Mutating an antibody against a halobacterial DUF222 protein

The target was a DUF222 domain-containing protein from Halobacteria, and the sequence used may be just one domain of it.

Target sequence: MTVDTGEAPITGAVVERVAQGVDPTPSAIADALLALNAELIGRHGELERRAVHVTVDGTRAYRVGRDEWAALLDDFDFDESTAAALRLAHTEQARLLFATAVGADDRFTSDEAGVVVGIDTAEQF

The binder was an antibody Fv, with VH and VL each numbered sequentially rather than by an antibody scheme.

Starting design: VH: QVQLVQSGAEVKKPGSSVKVSCKASGGDFRVYGYHWVRQAPGQGLEWIGRIIPIISMTNYNQKFKGRATITADKSTSTAYMELSSLRSEDTAVYYCARWGYDYGKPSYYWGQGTLVTVSS VL: QIQLTQSPSSLSASVGDRVTITCSASSSVNHLYWYQQKPGKAPKAWIYYASTLASGVPSRFSGSGSGTDYTLTISSLQPEDFATYYCQQDSSKLWTFGGGTKVEIK

The site on the target had two parts: a helical stretch from D31 to R43, and a loop where acidic D74, D75 and D77 sat among aromatic F76 and F78. All structures and binding changes here were computed predictions, not measurements.

In round 1, VL H31->D was worth a look, and it left predicted binding about where it was. The histidine, in CDR-L1, had hydrogen-bonded to target E46, while aspartate made no lasting contact. That bond seemed dispensable, and the start remained the working design.

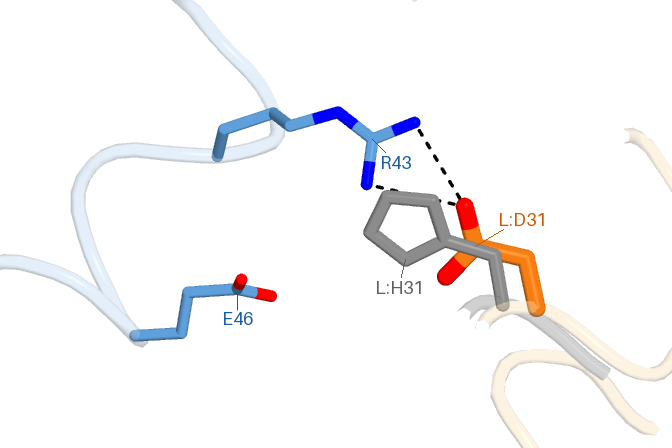
VL H31->D beside target R43 and E46, with the old side chain gray, the new one orange and target residues blue. These views use one predicted model apiece and draw its polar contacts as dashes; the text goes by what most predictions agree on, which may be fewer bonds.

For round 2, consider VH M57->L with VL N30->S, which greatly worsened predicted binding. The methionine, in CDR-H2, had rested against target F76, D77 and F78, and the CDR-L1 asparagine had grazed target D74. The variant could not be placed reliably, so neither mutation could be singled out. Both were dropped.

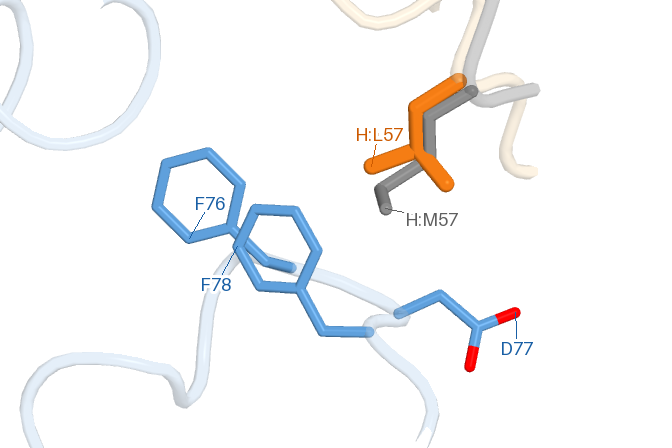
VH M57->L, overlaid on the earlier pose, with target F76, D77 and F78.

Round 3 built VH I54->V and VL H31->K into the working design, giving a much weaker predicted binder. The CDR-H2 isoleucine had touched target D31 and L34, and the histidine had bonded to target E46. With no trustworthy model of the new complex, the cause stayed open, and the pair was set aside.

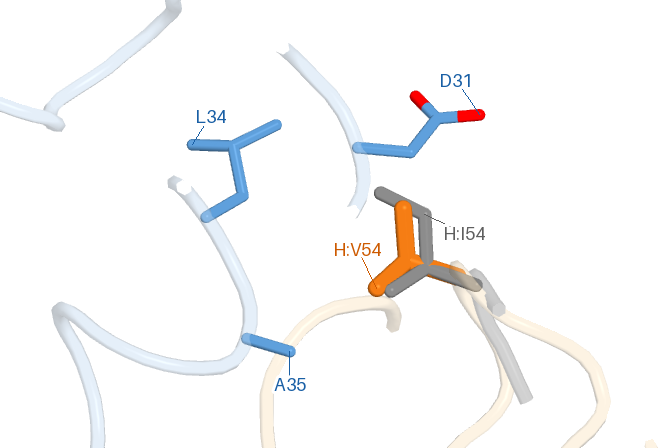
VH I54->V with target D31, L34 and A35.

Round 4 compared the working design with a variant carrying VL H31->R and VL D90->S, and neither was the better predicted binder. Arginine traded the bond to target E46 for salt bridges with E39 and D75, but sat near the target's positive R43. Serine, in CDR-L3, removed a negative charge beside target D75. These attractive-looking changes did not explain the tie, and neither was kept.

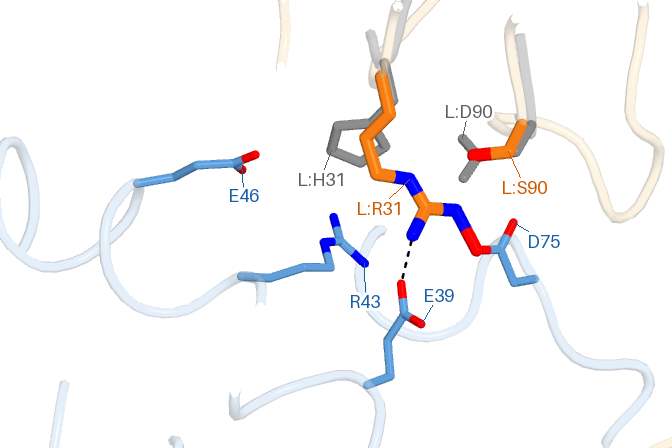
VL H31->R and VL D90->S with target E39, R43, E46 and D75.

Round 5 flagged VH R50->S, predicted to bind more loosely than the working design. This CDR-H2 arginine had hydrogen-bonded to the backbone of target D75. Serine was probably too short to do the same, and it lacked a charge to complement the acidic loop, though the variant's placement was uncertain. Arginine stayed.

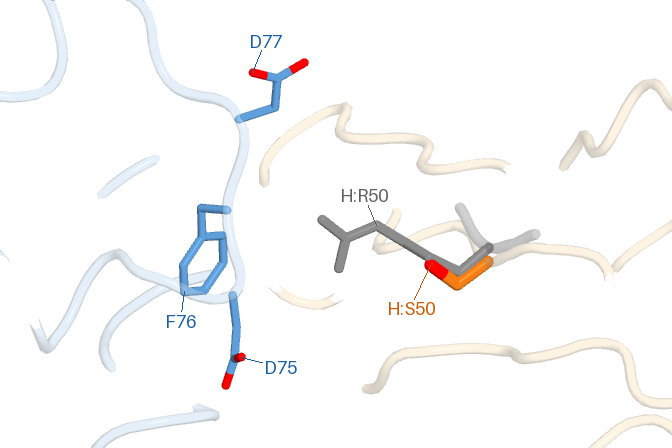
VH R50->S, overlaid on the earlier pose, with target D75, F76 and D77.

Carrying VH M57->R in round 6, the modelled complex appeared less stable than the working design's. The antibody docked differently, with arginine against target T100 instead of the F76 to F78 stretch that methionine had covered. A positive charge was apparently not enough to suit this part of the acidic loop, and the mutation was discarded.

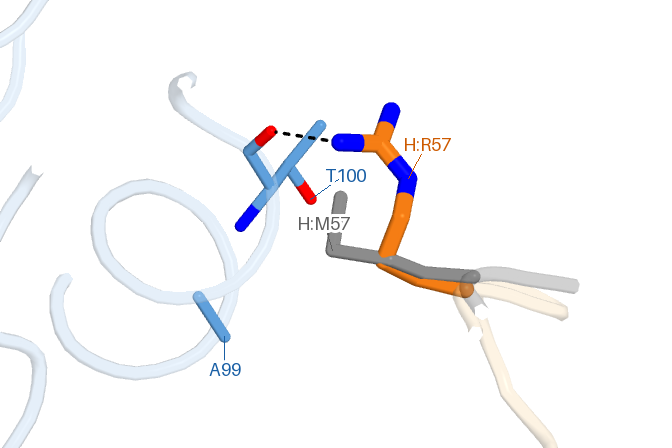
VH M57->R with target A99 and T100, the old binder overlaid on the new pose.

In round 7, VH W99->Y with VL Y49->D was worth a look, and it did not appreciably move predicted binding. The CDR-H3 tryptophan had leaned on target E39, and the CDR-L2 tyrosine had skimmed target G42, R43 and E46. Their replacements met target R107 and T109, respectively, in a different pose. The tie therefore said little about the original site, and the working design stood.

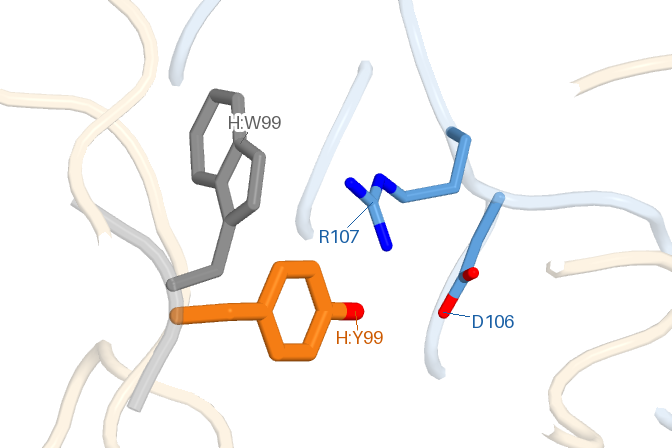
VH W99->Y with target D106 and R107, the old binder overlaid on the new pose.

For round 8, consider VL N30->D, which sharply worsened predicted binding. Asparagine had only brushed target D74, but aspartate would bring a negative charge up to that acidic loop. Repulsion was a plausible cause, although no dependable pose emerged to show it. Asparagine was retained.

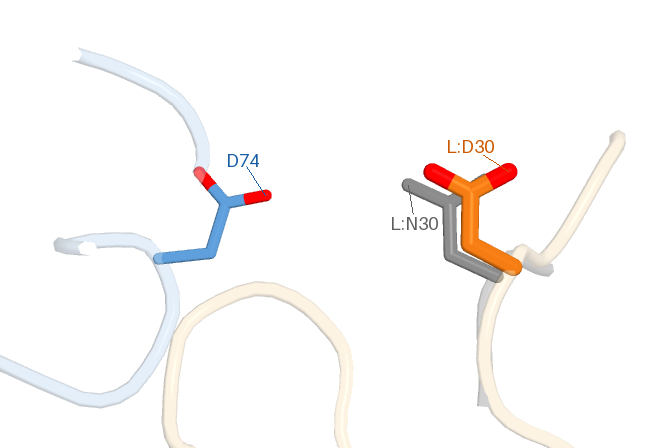
VL N30->D, overlaid on the earlier pose, with target D74.

The round 9 variant added VH I54->Q and VH M57->V to the working design, and was by far the weaker predicted binder. The original side chains had covered both parts of the site, isoleucine at target D31 and L34 and methionine at target F76 to F78. The variant found no convincing placement, leaving each mutation's share unclear, and both were rejected.

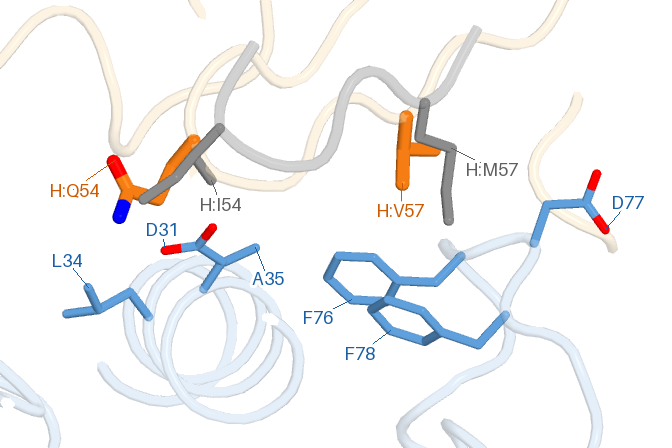
VH I54->Q and VH M57->V, overlaid on the earlier pose, with target D31, L34, A35, F76, D77 and F78.

Round 10 flagged VH I54->Q alone, predicted to be far looser than the working design. This mutation was thus enough for a large loss, and it was not kept. Its new contacts could not be read with confidence, but a polar amide probably suited the nonpolar surface around target L34 less well than isoleucine had.

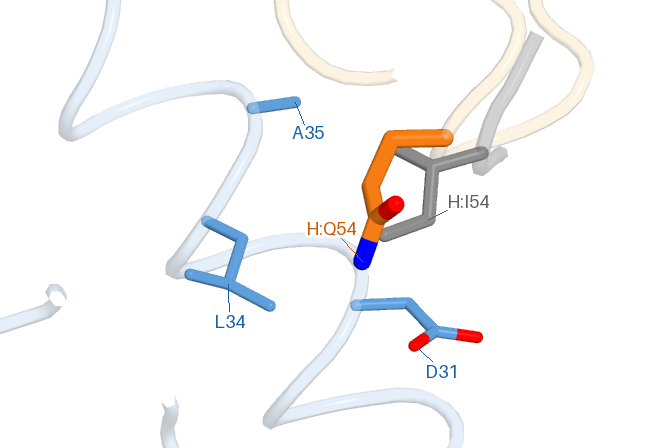
VH I54->Q, overlaid on the earlier pose, with target D31, L34 and A35.

Carrying VL H31->R and VL S92->G in round 11, the modelled complex appeared more stable, and this variant became the working design. Arginine gave up histidine's bond to target E46 and formed a salt bridge with D75, despite lying near target R43. In CDR-L3, serine had lightly touched target D74 and D75, while glycine grazed only D75. Elsewhere, VH I55 lost contact with target A32.

The same arginine had brought no gain alongside a different mutation in round 4, so it could not take sole credit. Glycine may have helped by letting its loop adjust.

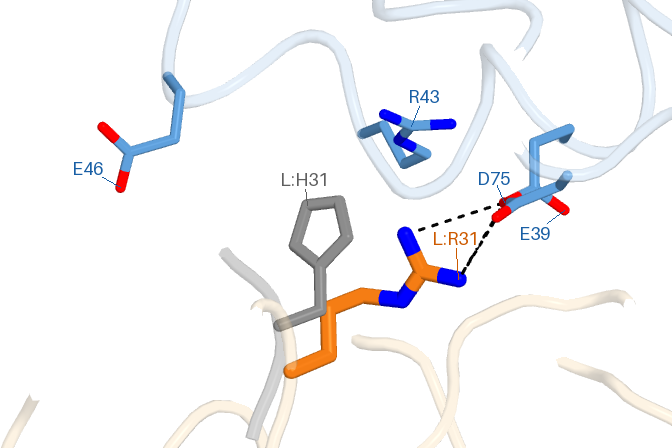
VL H31->R with target E39, R43, E46 and D75.

For round 12, consider VH V31->Y with VH Y32->W, which made predicted binding much worse than the new working design's. In CDR-H1, valine had nestled against target L34 and A38, and tyrosine against A38. Two larger side chains may have crowded the helix, but the variant's position was too uncertain to tell. Neither went forward.

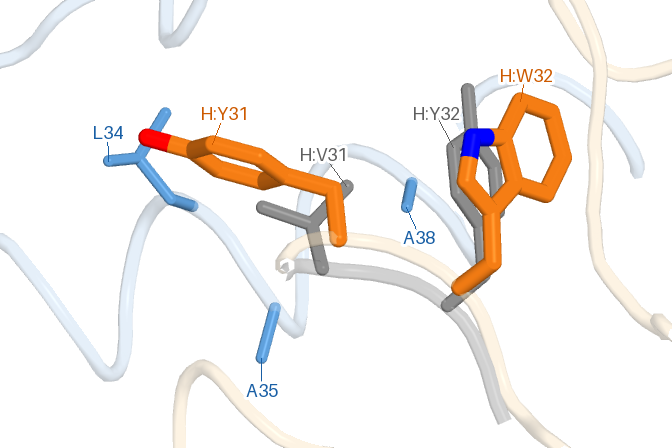
VH V31->Y and VH Y32->W, overlaid on the earlier pose, with target L34, A35 and A38.

In round 13, VH M57->Q was worth a look, and it greatly improved predicted binding. Glutamine kept methionine's contacts with target F76 and D77, lost F78, and added hydrogen bonds to the backbone of D75 and D77. Nearby, VH I54 gained contact with target A35, and VH I55 with target F76.

Glutamine has roughly methionine's reach but ends in a neutral amide, which probably let it lie along the loop while pairing with the backbone. Arginine is longer and charged, and leucine and valine have no such polar tip. The mutation joined the working design.

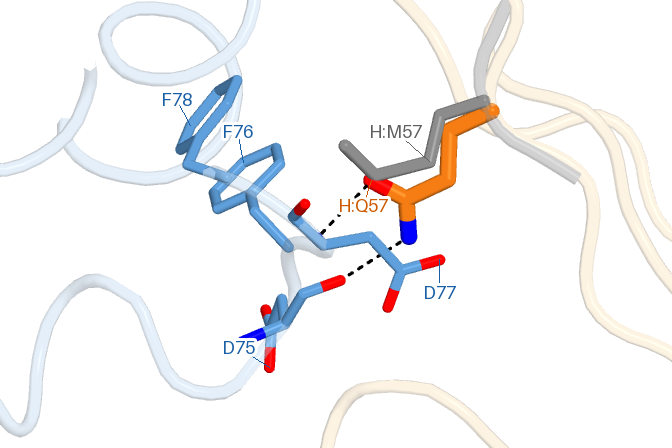
VH M57->Q with target D75, F76, D77 and F78.

For round 14, consider VH I54->V with VH Y108->A, which improved predicted binding and was carried forward. Valine still met target D31 and A35 but no longer reached L34. VH position 108, in CDR-H3, had no consistent target contact before or after, so any effect there was probably indirect. VH Y101 gained contacts with target E39 and I41, and VL D90 no longer sat close to the like-charged target D75.

Neither mutation was tested alone. The same valine had been part of the large loss in round 3, suggesting that the accompanying residues mattered.

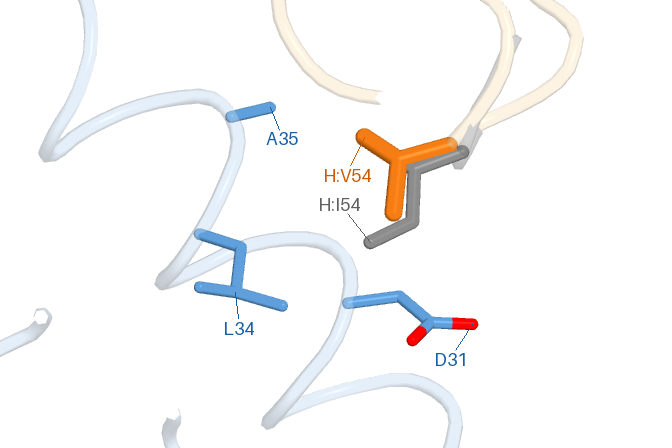
VH I54->V with target D31, L34 and A35.

The round 14 variant was the best overall, with predicted binding far better than the start's and a confidently modelled interface. It carried VH I54->V, M57->Q and Y108->A, plus VL H31->R and S92->G.

Final design: VH: QVQLVQSGAEVKKPGSSVKVSCKASGGDFRVYGYHWVRQAPGQGLEWIGRIIPVISQTNYNQKFKGRATITADKSTSTAYMELSSLRSEDTAVYYCARWGYDYGKPSAYWGQGTLVTVSS VL: QIQLTQSPSSLSASVGDRVTITCSASSSVNRLYWYQQKPGKAPKAWIYYASTLASGVPSRFSGSGSGTDYTLTISSLQPEDFATYYCQQDSGKLWTFGGGTKVEIK

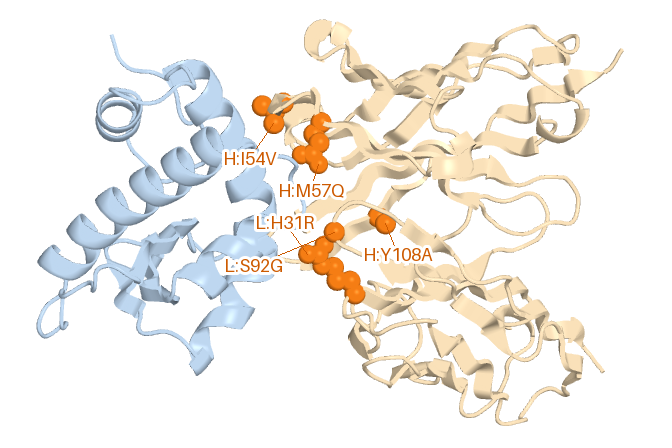
The whole final complex, with the target pale blue, the binder pale orange and side chains that differ from the start as orange spheres.

At the target's acidic loop, the predictions favored backbone hydrogen bonds and well-placed positive charges. VH R50 and the neutral amide of VH Q57 bonded to the backbone, VH N59 bonded to target D77, and VL R31 and K93 formed salt bridges with target D75 and D77, respectively. Hydrophobic VH I52 and I55 covered the loop's phenylalanines. Along the helical stretch, the predictions favored compact nonpolar side chains at VH 31 and 54, with aromatic VH Y101 against target E39 and I41 to R43.

They argued against a negative charge at VL 30, serine at VH 50, glutamine at VH 54, arginine at VH 57, and enlarging VH 31 and 32 together.